Target, a eukaryotic persulfide dioxygenase: MGSKPSKTEEKKPKEEPAKTQAPKEEPKKATPPPTTATSQPSLSEVKIPFQQLPSKSKVLMRQLYEEESWTYTFLLADEDSKEAVIIDPVKETFERDCAIIDDLGLKLLYALNTHVHADHITSAASLREKYGCKTAVGALGGAKPDLPLEHGMKIEFGKHHLECRYTPGHTDGCMTFVLDDQSMAFTGDALLIRGCGRTDFQAGSSEKLYDSIHQQIFTLPDNCILYPGHDYKGRDCTVVWEEKKFNPRLTKDKAGFVELMANLGLPHPKKIKESVPANLELS

Starting design, a 90-residue minibinder: SSMSEELKELIKSLNPEEQKELVEFYIKKLEKIVKKYVDDPEEIKENLSILEIFRKRFKRKSEKALKEGRSIEEIVFKEIILLYDFLGYV

Predicted starting complex, target first:
Amino acid sequence: MGSKPSKTEEKKPKEEPAKTQAPKEEPKKATPPPTTATSQPSLSEVKIPFQQLPSKSKVLMRQLYEEESWTYTFLLADEDSKEAVIIDPVKETFERDCAIIDDLGLKLLYALNTHVHADHITSAASLREKYGCKTAVGALGGAKPDLPLEHGMKIEFGKHHLECRYTPGHTDGCMTFVLDDQSMAFTGDALLIRGCGRTDFQAGSSEKLYDSIHQQIFTLPDNCILYPGHDYKGRDCTVVWEEKKFNPRLTKDKAGFVELMANLGLPHPKKIKESVPANLELS
Amino acid sequence: SSMSEELKELIKSLNPEEQKELVEFYIKKLEKIVKKYVDDPEEIKENLSILEIFRKRFKRKSEKALKEGRSIEEIVFKEIILLYDFLGYV
Repeated sequence: MGSKPSKTEEKKPKEEPAKTQAPKEEPKKATPPPTTATSQPSLSEVKIPFQQLPSKSKVLMRQLYEEESWTYTFLLADEDSKEAVIIDPVKETFERDCAIIDDLGLKLLYALNTHVHADHITSAASLREKYGCKTAVGALGGAKPDLPLEHGMKIEFGKHHLECRYTPGHTDGCMTFVLDDQSMAFTGDALLIRGCGRTDFQAGSSEKLYDSIHQQIFTLPDNCILYPGHDYKGRDCTVVWEEKKFNPRLTKDKAGFVELMANLGLPHPKKIKESVPANLELS
Repeated sequence: SSMSEELKELIKSLNPEEQKELVEFYIKKLEKIVKKYVDDPEEIKENLSILEIFRKRFKRKSEKALKEGRSIEEIVFKEIILLYDFLGYV
């Protein structure tokens, strides 16, 4: 179960980008009668893709899975230059990742993390030692990488880049990486498939997370593929338009989202700790 | 953050039996949240089956570590972090 079809890149002929601009929310109701087909404000203008990444770029992408933490690692490379980046590498799968890098003859330039992870140890420093790449993670997350990331930075590899977008809320340092043609985005634990990262553990804020997702992720093209940092249900990706329509949390308004996230809490360890002394005395 | 440190302190203050009970406590809280907030019966069933995977995996790893004379503190910490992350899909 955790195997995911990493699609070899079968390039599809170019589709013109749909007009995915302007997420302006002011629905105007002129109330035409039943002859209008537009009952849903955003979907009437969006061609629902059955598809295909609309990429003509020669970017290799491998989505790799760590089964114990349900973490995705992503390896991207320019096919011509072999220059590569890795996103969210995990210590437990270091040897697997190295074997792929070596087998494909890749020149690893960066080891990126979407955030400072609580659930696993990154292999970024080990990859730096082996390949001479630079480590990078959001500047506000408290780590000391070779390259502290800020909003708007571009991480170049071959003829391509990942645009760094600051998307705090799960942690203060969370970043989302967007491929240069905006065909793919790597959202870490900010946006998940039909969900979102928790906001009550690592200096999180549900208010910031809402704004981050709506301002930085939902403004990407409707057909942009979204790759999460985690998934436990065997799903590999989603699409911007699907999450805008069907994400049960992010389809709420901000006040509703903040209220929901406040109620989806697990007990704080401090409250449990306050009851433990009695149990210890009885044991 | 301070929550991560407080979780580590809580785990360290417990003996191994209490550490296992802590994991089970969090799993049961998540089962209640799933039943309360998820509407679709098939999605409830799927989420509860995933929580059973958490339970079985934790049991296997913790029992192996204790047989080998090792602490389970790190196993408990990582499992609880993953349970917090599971909230992202409820």

Binder helix 4 lies across the target loops carrying D119, C196, R198, H230 and R249. Helices 1 and 2 meet target F201 and the target stretch from L264 to K273, while helix 3 faces target E68, W70 and Y232. All structures and binding effects here are computed, not measured. Substitutions are always in the binder, and the working design is the best one so far.

## Design 1

Predicted binding under M3E+L14V+I81V is preserved, and the starting design stays. Binder E3 trades packing against target P269 for a hydrogen bond to the target Q202 backbone. Binder V81 keeps the isoleucine's partners, and position 14 hardly engages the target with either residue.

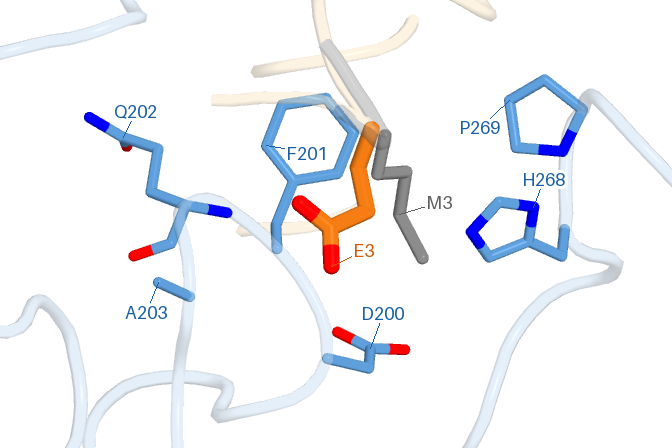
M3E near target F201, Q202 and P269, with the old side chain gray, the new one orange and target residues blue. In every panel, a dashed line is a polar contact in that particular model; the discussion ignores those that don't recur across predictions.

## Design 2

Introduced into the working design, K32E+L82Q+L83M+Y89W produces a predicted gain in binding and is carried forward. Binder W89 lays its larger ring against target L192, H230, D231 and Y232. Binder Q82 hydrogen-bonds to the backbone of target E68 and S69, which a leucine side chain cannot do. Binder positions 32 and 83 make little or no contact, so the other two are likelier contributors.

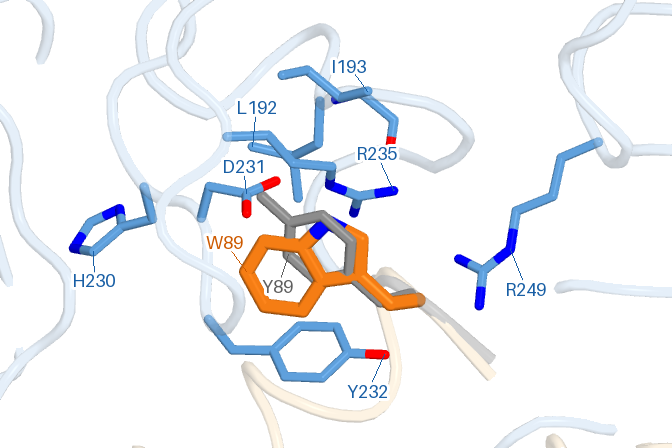
Y89W among target L192, H230 and Y232.

## Design 3

Against the working design, the S4A+L7F+E21D+L87F variant is predicted to bind far more weakly. Binder L87 rests on target G265 and L266, its backbone bonded to target R249, whereas F87 holds no lasting contact. The ring may not fit there, although binder F7 also adds bulk, reaching target F201 and L266.

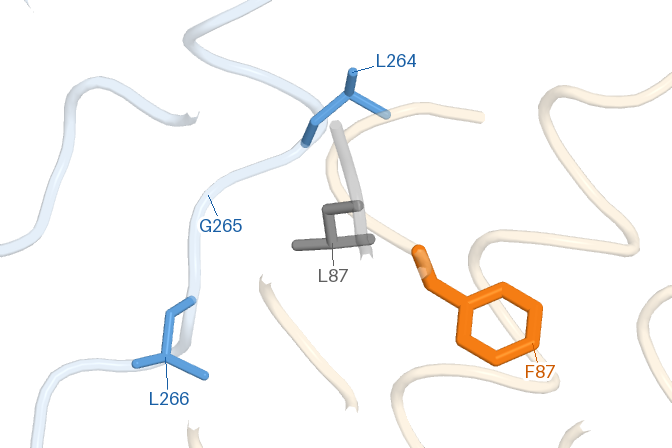
L87F beside target L264, G265 and L266.

## Design 4

Modelled binding under L7A+E21K+I33T is impaired. Binder T33 largely gives up the isoleucine's contact with target L266, and A7 offers target P269 a smaller side chain. Lost hydrophobic surface may be responsible, though binder Q82 also loses its hydrogen bonds.

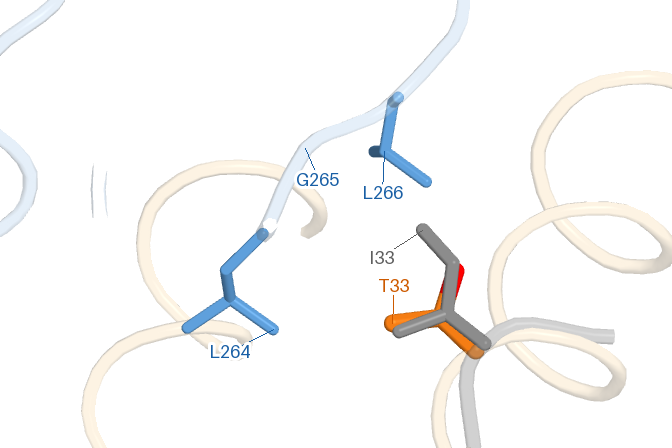
I33T beside target L264, G265 and L266.

## Design 5

On its own, D85L produces a computed gain in binding and joins the working design. The aspartate forms a salt bridge with target R198 but sits near the negative target D119. Leucine gives up the bridge, removes the repulsion and nestles against target W70 and H230, apparently a worthwhile exchange.

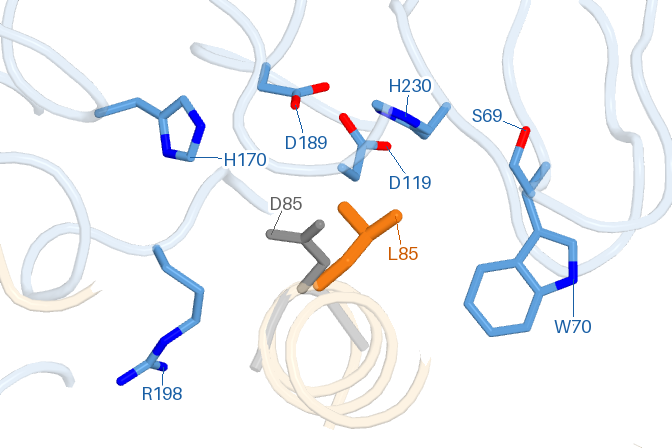
D85L among target W70, D119, R198 and H230.

## Design 6

The S2N+Y84E+G88S variant is predicted to bind more tightly than the working design and replaces it. Binder E84 gains a salt bridge to target R198, despite nearby target D200, and surrenders the tyrosine's contacts with target L266 and P267. Binder S88 keeps the glycine's backbone bonds and adds a hydrogen bond to the target C196 backbone. Either could explain the gain, while binder N2 only grazes the surface.

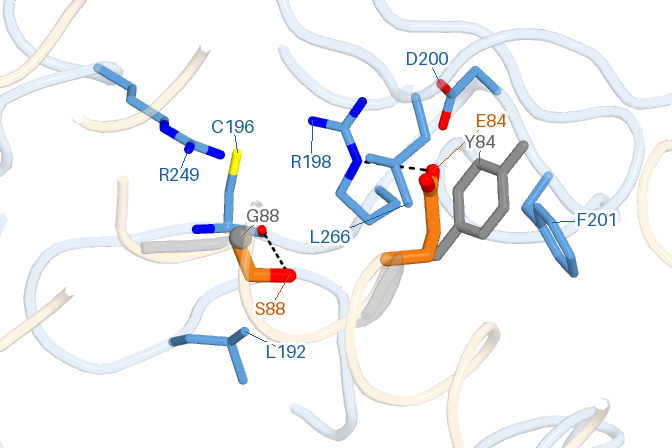
Y84E+G88S near target C196, R198, D200 and R249.

## Design 7

Expected binding under M3F is preserved, so methionine stays. Both side chains lie against target F201, H268 and P269, with the same backbone bond to target F201. This patch seems to accept either hydrophobic shape.

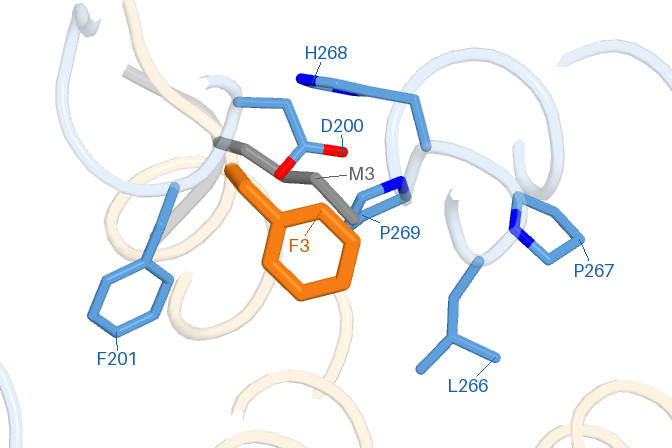
M3F against target F201, H268 and P269.

## Design 8

In the working design, S88D produces a large predicted loss in binding. Aspartate presses against target L192, C196 and G197 and bonds to the target R198 backbone, but lacks the serine's extra bond to target C196. Burying a charge in so small a space probably costs more than the new contacts return.

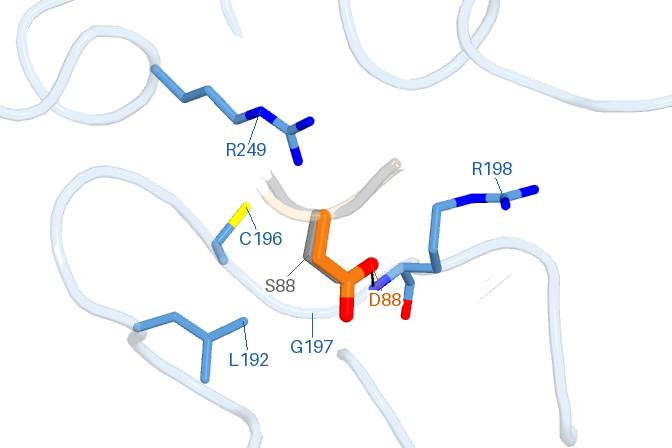
S88D among target L192, C196, G197 and R198.

## Design 9

The F25L variant and the working design bind about equally in the prediction, and phenylalanine stays. Leucine leaves target P267, keeps I272 and reaches S275, V276 and N279, so the gains and losses may cancel.

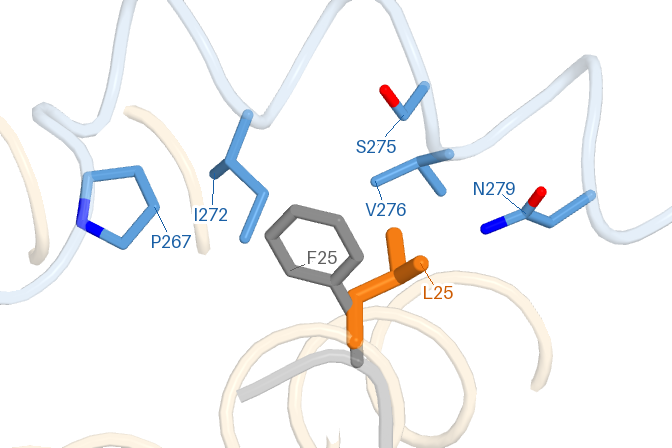
F25L near target P267, I272 and V276.

## Design 10

Predicted binding under M3R+L14Y+I50Y+L87E is impaired. Binder R3 brings a positive charge close to target R198, and binder Y50 loses the isoleucine's contact with target W70. Binder E87 gains a salt bridge to target R198 but leaves target L266. Repulsion and lost packing plausibly outweigh the bridge.

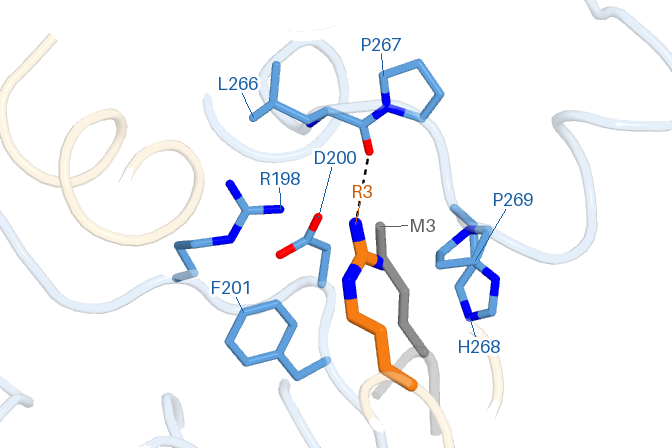
M3R near target R198, F201 and H268.

## Design 11

Introduced alone, the reversion W89Y produces a large computed loss in binding. Tryptophan spans target W70, L192, H230, D231 and Y232 and bonds to the target I193 backbone. Tyrosine packs against only target L192 and Y232, bonding to the H230 backbone instead. The indole appears to fill this pocket much better.

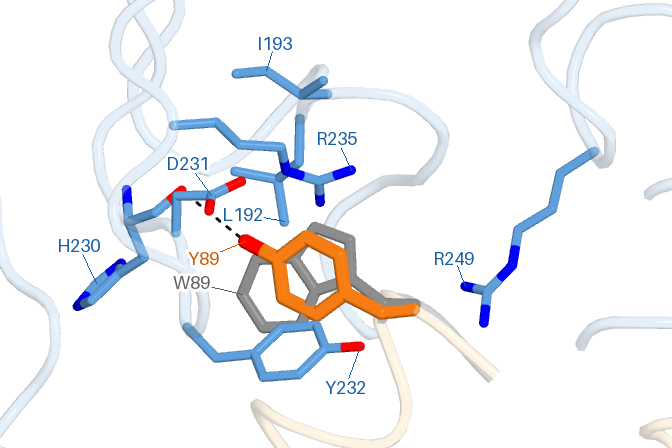
W89Y among target L192, I193, H230 and Y232.

## Design 12

Compared with the working design, N2S+Q82L+W89Y is expected to bind far more weakly. Binder Y89 again covers less of its pocket, and L82 loses the glutamine's contacts with target E68 and W70. Given design 11, W89Y could account for the drop by itself.

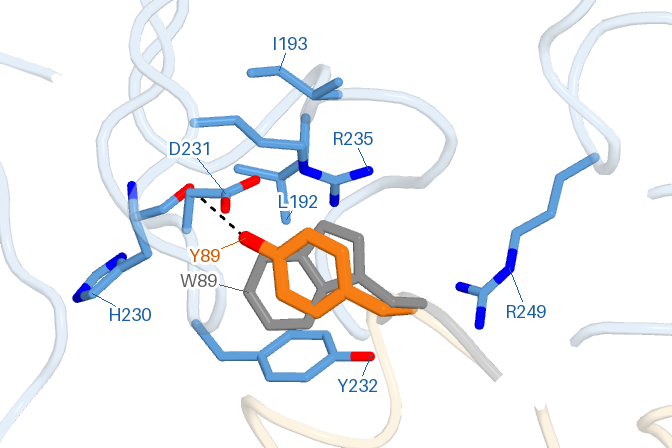
W89Y beside target I193, D231 and Y232.

## Design 13

Modelled binding under V90Q is severely impaired. The binder's last residue loses its backbone hydrogen bond to target R249 and only brushes target Y232 and R249. Valine may help position the chain end, but the contacts do not show how.

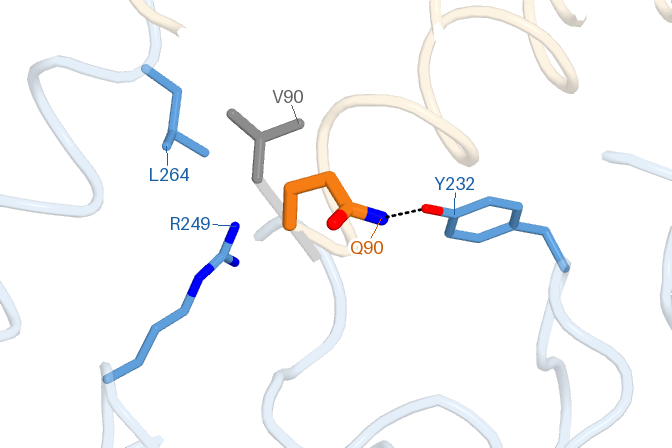
V90Q near target Y232, R249 and L264.

## Design 14

Added to the working design, S4I+L87E+S88E+W89Y produces a large predicted loss in binding. Binder E88 bonds to target R198 and H230 but loses both hydrogen bonds to target C196. Binder E87 leaves target L266, and helix 1 loses its backbone bonds to target F201. Because W89Y is costly alone, the share of the others is uncertain.

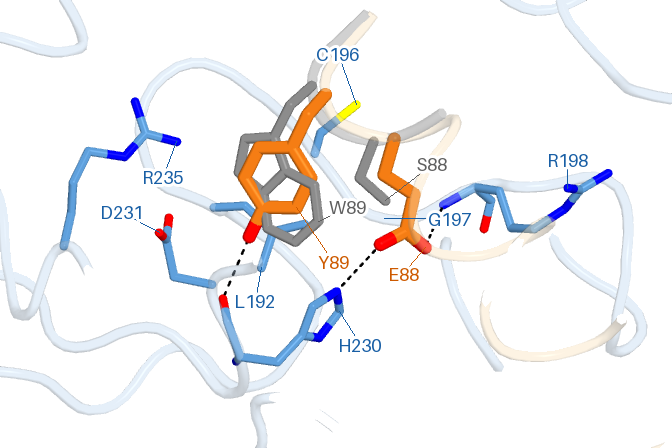
S88E+W89Y among target L192, C196, R198 and H230.

## Design 15

The E21I+L30F+R57F variant is computed to bind more weakly than the working design. Binder F57 loses the arginine's packing and hydrogen bond at target E68, and binder F30 scarcely reaches target L266, the leucine's partner. Closer contact between binder I21 and target L280 apparently does not compensate.

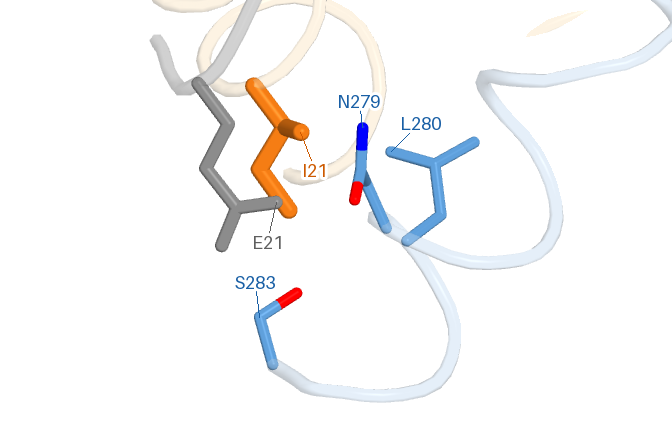
E21I near target N279, L280 and S283.

## Design 16

Predicted binding under Y26F+K29L+L85I is impaired. Binder F26 keeps its packing but lacks the hydroxyl that bonds to the target P267 backbone. Binder I85 exchanges target W70 for D119, while binder L29 still meets target P267. Either lost contact could matter.

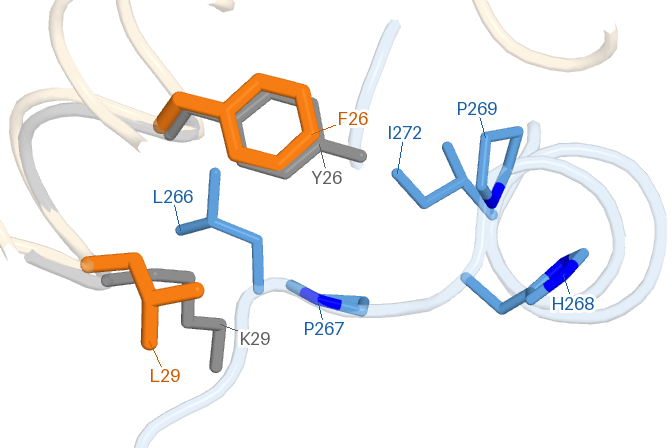
Y26F+K29L near target L266, P267 and I272.

## Design 17

Introduced together, S4T+I33T+F54Y+R57H produces a modelled loss in binding. Binder T4 loses the backbone bond to target F201, and the shorter H57 of the binder no longer reaches target E68. These seem the likelier causes, since binder Y54 retains target W70 and position 33 is already peripheral.

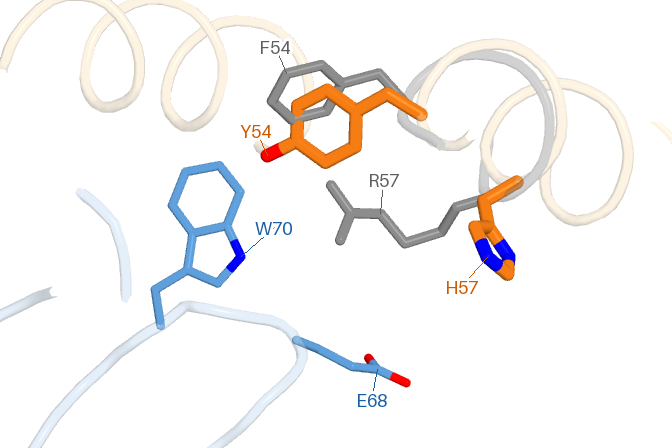
F54Y+R57H beside target E68 and W70.

## What the target favors

Design 6 is the best overall, with a confidently modelled interface and far better predicted binding than the start. It carries S2N+K32E+L82Q+L83M+Y84E+D85L+G88S+Y89W.

Final sequence: SNMSEELKELIKSLNPEEQKELVEFYIKKLEEIVKKYVDDPEEIKENLSILEIFRKRFKRKSEKALKEGRSIEEIVFKEIIQMELFLSWV

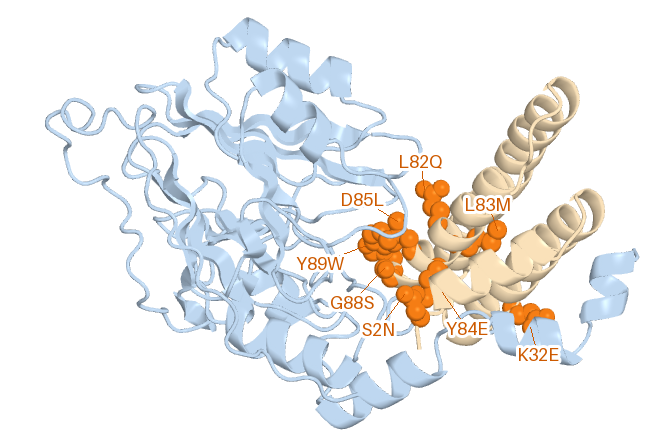
The final complex, with the target pale blue, the binder pale orange and side chains that differ from the start as orange spheres.

The clearest predicted preferences lie at the binder's C-terminal end, where single substitutions isolate them. They favor leucine over aspartate at 85, a small neutral serine at 88 beside target C196, tryptophan at 89 in the pocket around target L192 and Y232, and valine over glutamine at 90.

Less directly, the predictions favor binder E84 paired with target R198, binder L87 against target L266, and hydrogen-bond donors at binder 26, 57 and 82 that reach the target backbone. Binder positions 3 and 25 each tolerate another hydrophobic side chain. The predictions argue against acids at binder 85 and 88 and a smaller ring at 89, and more tentatively against a ring or acid at 87 and positive charge near target R198.